The nanobody in this series covers a surface of restriction endonuclease subunit S, from Enterobacterales, where a long helix near the C-terminus meets a loop and a short helical segment. Aromatic and aliphatic side chains lie there among charged ones. Every structure and outcome described here is a prediction, and none rests on a binding measurement.

The target sequence is: MTRSYKDIAHFTAGSHISRIQQSADGPAFRFYATEQFLVDDWQSAFVSAEKEQWVKTHQDVVLAQKGDVVISLIHGKAVRVSADNAGRILGNNYVKVDVNDSQINAAWFLWHFNESPEGRRQRIQTTQGSTVVQRIAVNELKNFTVTLPPLAQQKAMGGLYLAAREKRFYQQRIAALSEQQILRLLSGMI

The starting nanobody is: QVQLQESGGGLVQAGGSLRLSCTTSGFTLIFGLLSWFRQAPGEEREFVGRIDPLNGSSRYADSVKGRFTISRDNAKNTFYLQMNSLKTEDTAVYYCAADFPPRDEDYWGQGTQVTVSS

Computed backbone of the complex, before any changes:
Amino acid sequence: MTRSYKDIAHFTAGSHISRIQQSADGPAFRFYATEQFLVDDWQSAFVSAEKEQWVKTHQDVVLAQKGDVVISLIHGKAVRVSADNAGRILGNNYVKVDVNDSQINAAWFLWHFNESPEGRRQRIQTTQGSTVVQRIAVNELKNFTVTLPPLAQQKAMGGLYLAAREKRFYQQRIAALSEQQILRLLSGMI
Amino acid sequence: QVQLQESGGGLVQAGGSLRLSCTTSGFTLIFGLLSWFRQAPGEEREFVGRIDPLNGSSRYADSVKGRFTISRDNAKNTFYLQMNSLKTEDTAVYYCAADFPPRDEDYWGQGTQVTVSS
Repeated sequence: MTRSYKDIAHFTAGSHISRIQQSADGPAFRFYATEQFLVDDWQSAFVSAEKEQWVKTHQDVVLAQKGDVVISLIHGKAVRVSADNAGRILGNNYVKVDVNDSQINAAWFLWHFNESPEGRRQRIQTTQGSTVVQRIAVNELKNFTVTLPPLAQQKAMGGLYLAAREKRFYQQRIAALSEQQILRLLSGMI
Repeated sequence: QVQLQESGGGLVQAGGSLRLSCTTSGFTLIFGLLSWFRQAPGEEREFVGRIDPLNGSSRYADSVKGRFTISRDNAKNTFYLQMNSLKTEDTAVYYCAADFPPRDEDYWGQGTQVTVSS
């Protein structure tokens, strides 16, 4: 069954960070930026030596919550927000995606957008042109099409996708450890 | 069977130093993120610091930055909390923990008491 993304999910664009009105008596927030995204994409284990930027504001802002699906419009990739990055303000380079659970599994959505031939083809089409770097426009993203298998199949495929991502994460750490062992051995030879 | 065990707690005078150890088993250190937490009586458990044992990257709570340092010895499956310039407000039960981000799983030690006297 072929649907449009806007028919199976609600899309909330992030806040314009430069326009946030600061208030000394407002609640304090941290930001969701590239470093948080890389952690949630399992490219980094956590942000180290981070300079924590805070803002206090009463203004309504878009927050990342644990388990939210967010898309980086610059990276063209979807992730789920980790507990470590929950409660942070999403900037305007990010879109929060609220999938309709009765129609689409969230993990399957991640696979479709990130990896499927259908998702990849549409992402490539939005970035073709004479401009060196282009972010995905939210209106173009909402018009992406998706061919939905039955929900049970989506759950099975989504689970396999996450398992494959987990396997890659651990295999990369094993490879890094093996290299470190060789480098320590070489240092001991001098 | 992931296990963690703290040691090295005790009584120390304010301004003093103490080193805690966390001995681990059931996993290779580089597969997890290694953390220290603490809990004072009547308070919620507080984050102290975290290290990625693969590359040594670390992050600390503002209340301990510059005074506490986390280190690890991957060969011994052990990581440490070096606490310097101790204050009475550092008195707490200290817990080590390991978590595995892809699985959203965490494991905890039993805790060790640190008491800082004035």

Residues are numbered sequentially along each chain, with no antibody numbering scheme. At the start, the binder's CDR1 lays I30 and F31 against the long helix, at target Y170, R173, I174 and L177. CDR2 covers the loop around target F46, and CDR3 reaches target W42, E166 and F169. Each mutant is made from, and compared with, the template, meaning the best design so far.

The first mutant, F31I+F100T, is predicted to bind better than the start. In CDR1, isoleucine keeps the phenylalanine's packing against target Y170 and I174, adds L177, and meets R173 through a backbone hydrogen bond. In CDR3, F100 only grazes target Y170, and threonine has no lasting contact. The nanobody shifts: its L29 reaches target L177 and Q181, and its G32 backbone bonds to R173, while its I30 gives up the R173 bond and the L177 contact and its R50 loses a salt bridge to target D84. Both mutations enter the template, though neither can be credited alone.

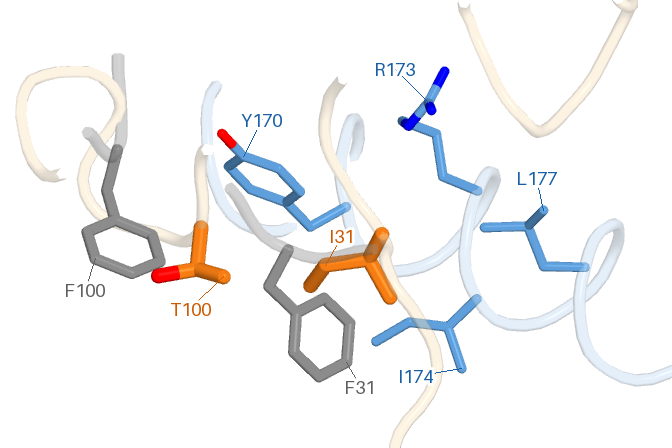
F31I+F100T near target Y170, R173, I174 and L177, with old side chains gray, new ones orange and target residues blue. In every panel, a dashed line is a polar contact in that particular model; the text goes by what most predictions agree on, which may be fewer bonds.

With I31F, predicted binding is far weaker. The isoleucine's fit against the long helix gives way to a complex that cannot be modelled reliably. This mutant is simply the start with threonine at binder position 100, which suggests that F31 needs F100 beside it, perhaps because both rings meet at target Y170.

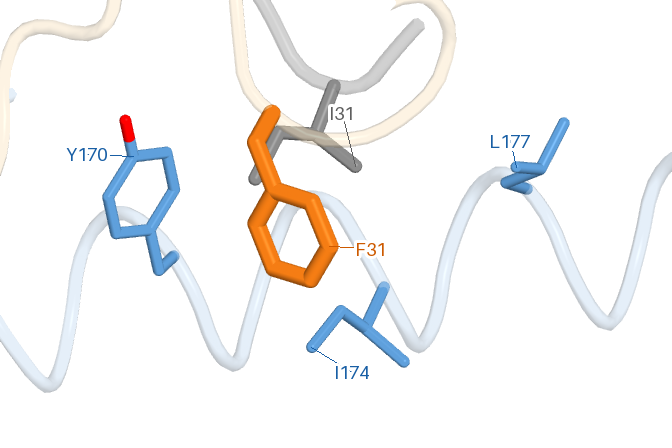
I31F beside target Y170, I174 and L177.

I31F+D99L+D106T also scores far below the template. Neither CDR3 aspartate has a stable contact to lose, yet the mutant finds no dependable position on the target. It again pairs binder F31 with T100, so the result says little about the other two mutations.

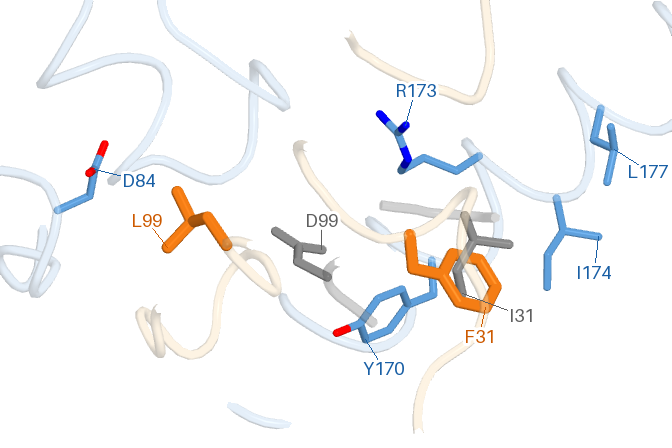
I31F and D99L with target D84, Y170, R173, I174 and L177.

Predicted binding is greatly reduced for I31F+D99L as well. Binder I31 no longer lies along the helix, and the placement is again uncertain. With or without D106T, D99L does not make up for the F31 and T100 pairing.

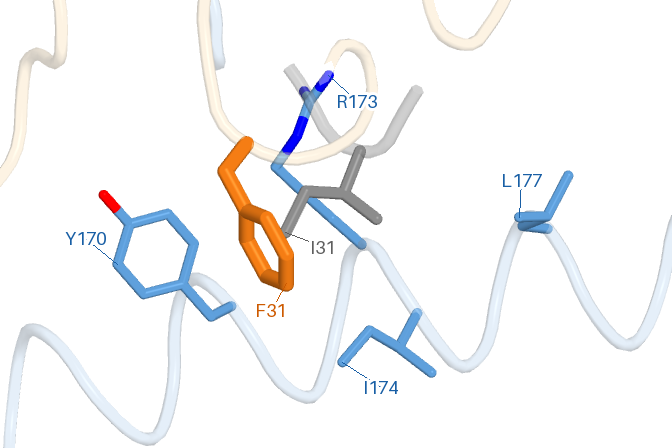
I31F among target Y170, R173, I174 and L177.

I31F+S58T+T100F is predicted to bind worse than the template. With both phenylalanines present, the starting arrangement returns. Binder F31 rests on target Y170, R173 and I174, binder I30 and R50 recover their former contacts, and binder L29 and G32 let go. In CDR2, serine and threonine at position 58 both merely skim the target loop. The drop is smaller than for I31F alone, consistent with the two rings supporting each other.

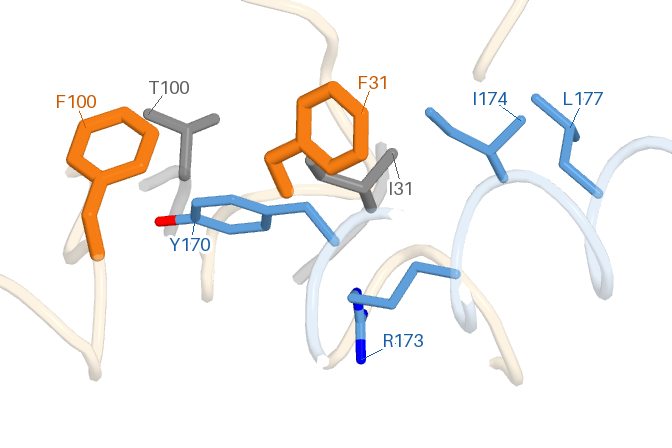
I31F and T100F with target Y170, R173, I174 and L177.

L29F+I31F scores far below the template. Binder L29 sits against target L177, S178 and Q181 before the change, and afterward no binding arrangement can be trusted. A ring may be too bulky there, but F31 with T100 is enough to account for the loss.

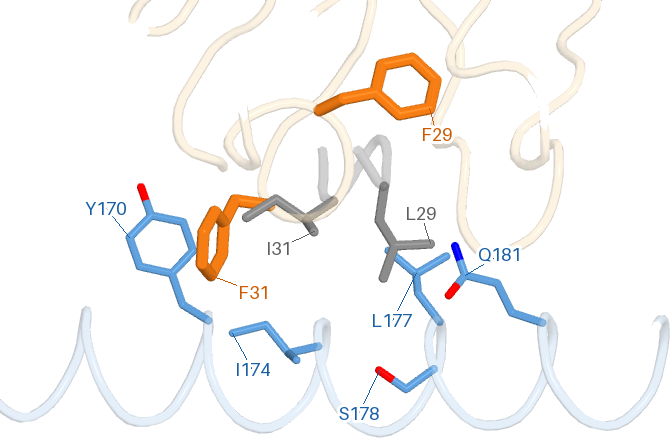
L29F+I31F near target Y170, I174, L177, S178 and Q181.

For I31F+T100F+D106T, predicted binding is improved. The nanobody shifts back, trading its L29 and G32 contacts for those of I30 on the helix and R50 with target D84. Binder F31 lies against target Y170 and I174. Since two of the mutations are reversions, this new template differs from the start only by D106T, which therefore accounts for its advantage over the start. Neither side chain at 106 holds a contact with the target, so the effect is probably indirect. Removing the charge may let CDR3 settle differently: binder P101 now rests on target W42 and F169, and binder D104 has moved from target K66 to S82 and A83.

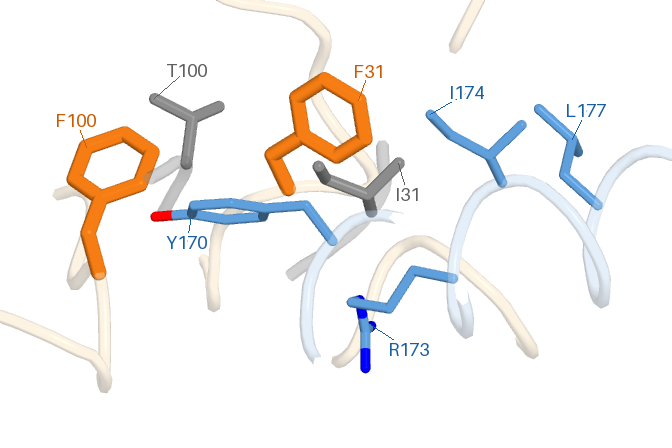
I31F and T100F alongside target Y170, R173, I174 and L177.

F31L+L54V is predicted to bind much worse. Leucine at binder position 31 keeps target Y170 but loses I174. In CDR2, valine preserves the backbone hydrogen bond to target Q180 and the packing against R173, but loses A176 and L177. Both smaller side chains cover less of the helix's nonpolar face, a likely cause, although their shares cannot be separated.

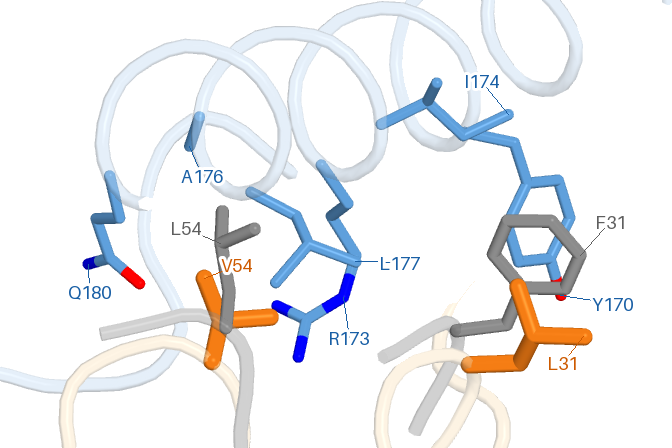
F31L+L54V with target Y170, R173, I174, A176, L177 and Q180.

D52P+L54V+P101V gives far weaker predicted binding. In the template, binder D52 lies against target A45 and F46 and forms a salt bridge with R173, linking the loop to the helix. Binder L54 covers the helix nearby, and P101 meets target W42 and F169. The mutant has no credible docked structure. The missing charge, the shorter side chain and the altered backbone constraints from adding and removing proline could each contribute.

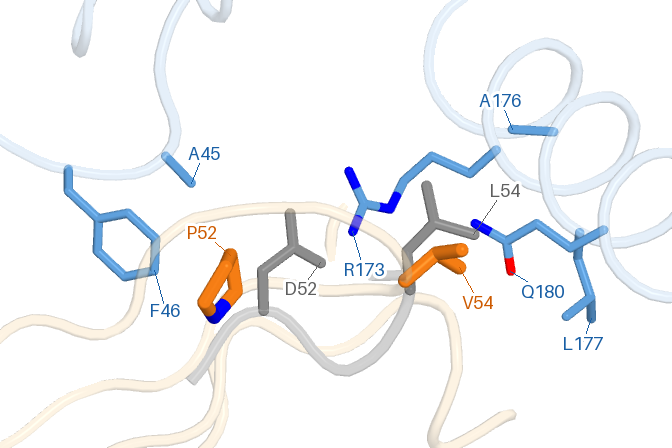
D52P and L54V, superimposed on the template's pose, with target A45, F46, R173, A176, L177 and Q180.

F31I+D104E scores below the template. Binder I31 keeps target Y170 and I174 and adds a backbone hydrogen bond to R173. The longer glutamate at 104 forms a salt bridge with target K66, abandoning the aspartate's packing at S82 and A83 and its hydrogen bond to the A83 backbone. Elsewhere, binder L33 gains target F46 and binder F100 and P101 gain backbone bonds to Y170, while P101 loses F169. New hydrogen bonds evidently do not guarantee a better design, and the contacts do not settle which mutation is responsible.

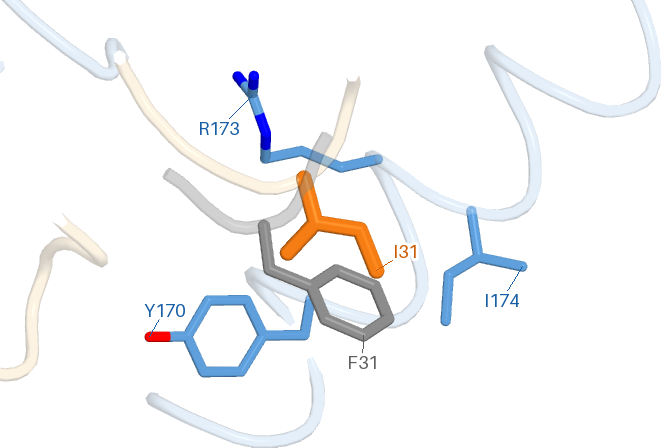
F31I next to target Y170, R173 and I174.

P102A alone sharply reduces predicted binding. This CDR3 proline nestles among target W42, E166, F169 and Y170, and with alanine the nanobody cannot be placed with any certainty. Proline packs well against aromatic rings and stiffens a loop, so alanine probably sacrifices both fit and shape.

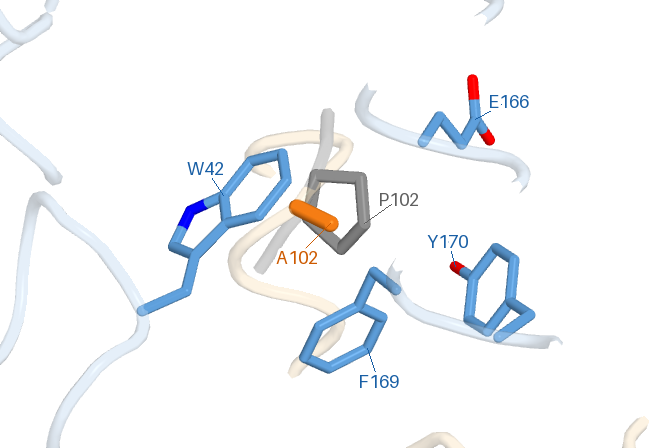
P102A, overlaid on the template's pose, with target W42, E166, F169 and Y170.

I51W+D52M+R59I is predicted to bind far worse. Of these CDR2 residues, I51 only brushes target F46, D52 pairs with target R173, and R59 lies along target F46 and S48. No reliable complex emerges, so the cause is open. Methionine, like proline earlier, cannot replace the salt bridge at position 52, and a bulky tryptophan might also distort CDR2.

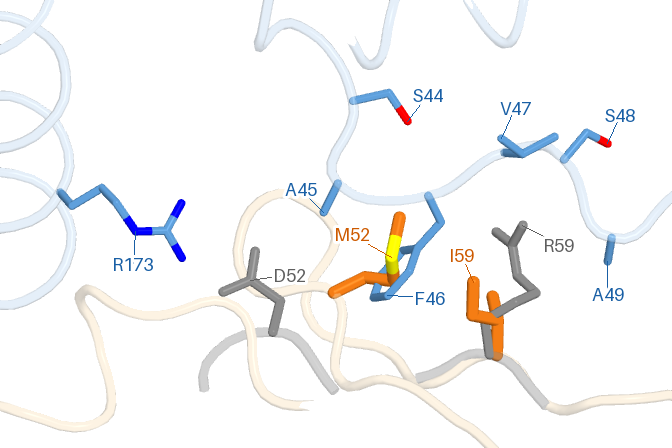
D52M and R59I, placed on the template's pose, with target S44, A45, F46, V47, S48, A49 and R173.

Predicted binding is much weaker with I30T+R59Y. Binder T30 retains the backbone bond to target R173 and the contact with L177, but no longer packs against R173, which binder F31 now touches. Tyrosine at 59 leaves target F46 and S48 for V47. A more polar residue on the helix, or less cover for F46, could explain the loss.

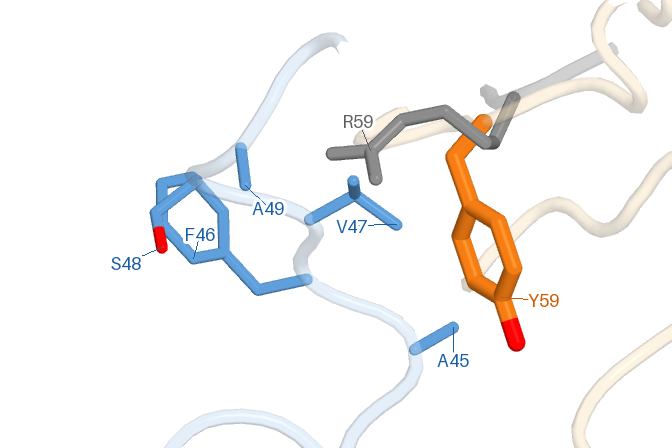
R59Y beside target A45, F46, V47, S48 and A49.

R50N scores far below the template. The binder's arginine stretches across target F46 and makes a salt bridge with D84, whereas the short, neutral asparagine hardly reaches F46 and loses the bridge. This single mutation suggests that length and positive charge are valuable here in the present binding arrangement.

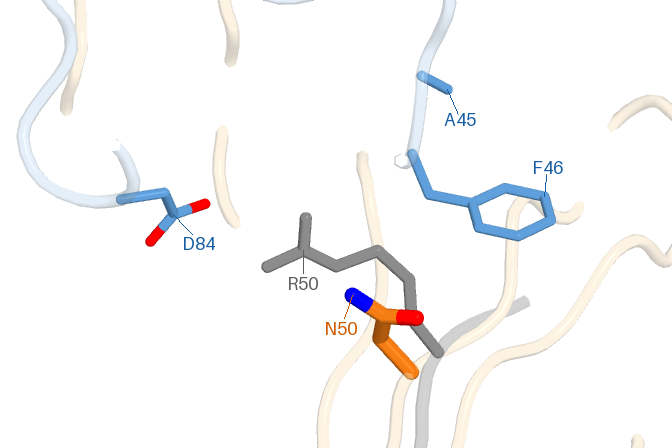
R50N with target A45, F46 and D84.

With D99L, predicted binding is stronger, and the mutation joins the template. The CDR3 aspartate has no persistent target contact, and leucine only comes lightly against target D84. So little packing hardly explains the gain, which may instead come from removing a negative charge near that acidic residue. D99L also appears in two poorly scoring mutants with binder F31 and T100, a reminder that a poor background can hide a useful mutation.

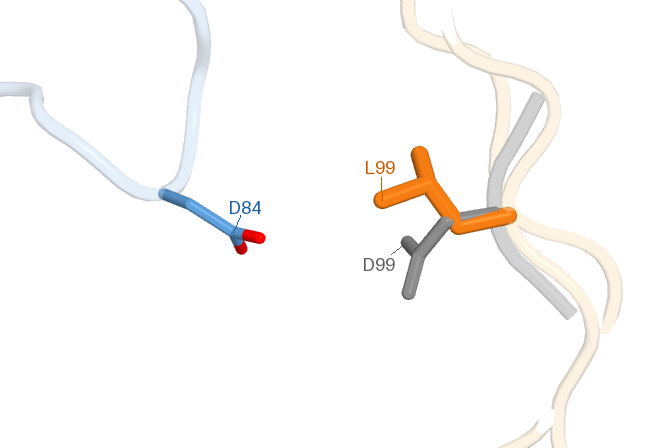
D99L near target D84.

S58P+R103G is predicted to bind much worse than this template. Binder S58 has just a glancing contact with target F46, while binder R103 both packs against target E166 and forms a salt bridge with it. The mutant's position on the target is unresolved. Glycine removes that charge pair and may loosen CDR3, and proline may strain CDR2, so either could be at fault.

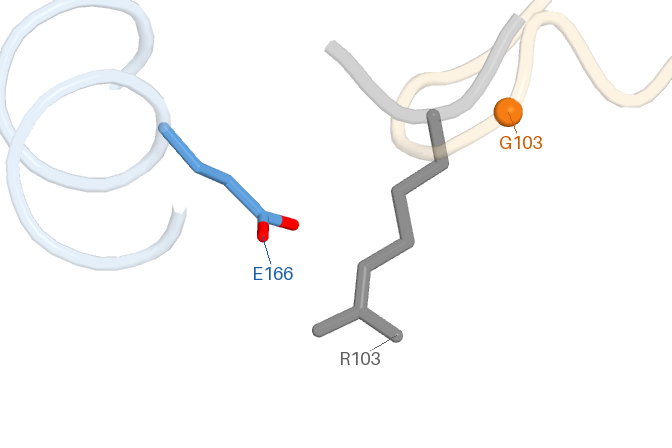
R103G, mapped onto the template's pose, with target E166.

The best design overall is the start plus D99L+D106T. It is predicted to bind far better than the start, and its interface is modelled with confidence.

Its sequence is: QVQLQESGGGLVQAGGSLRLSCTTSGFTLIFGLLSWFRQAPGEEREFVGRIDPLNGSSRYADSVKGRFTISRDNAKNTFYLQMNSLKTEDTAVYYCAALFPPRDETYWGQGTQVTVSS

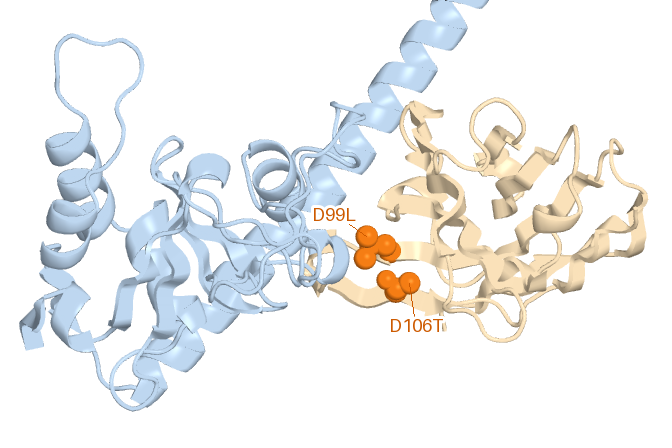
The whole final complex, with the target pale blue, the binder pale orange and the D99L and D106T side chains as orange spheres.

The predictions favor a binder that covers the target's long helix, from Y170 to L177, with substantial nonpolar side chains: I30, F31 and L54, with F100 accompanying F31. They favor proline at binder position 102, against the aromatic cluster of target W42, F169 and Y170, and a long, positive side chain at binder position 50 to span target F46 and D84. The best design also pairs binder D52 with target R173 and binder R103 with target E166, and lays binder R59 along target F46 and V47, although these positions are changed only in combinations. At binder positions 99 and 106, which scarcely meet the target if at all, the predictions prefer neutral leucine and threonine, respectively, to aspartate. They argue against shrinking the side chains on the helix, replacing P102 with alanine, removing the charges at binder positions 50, 52 and 103, and combining F31 with T100.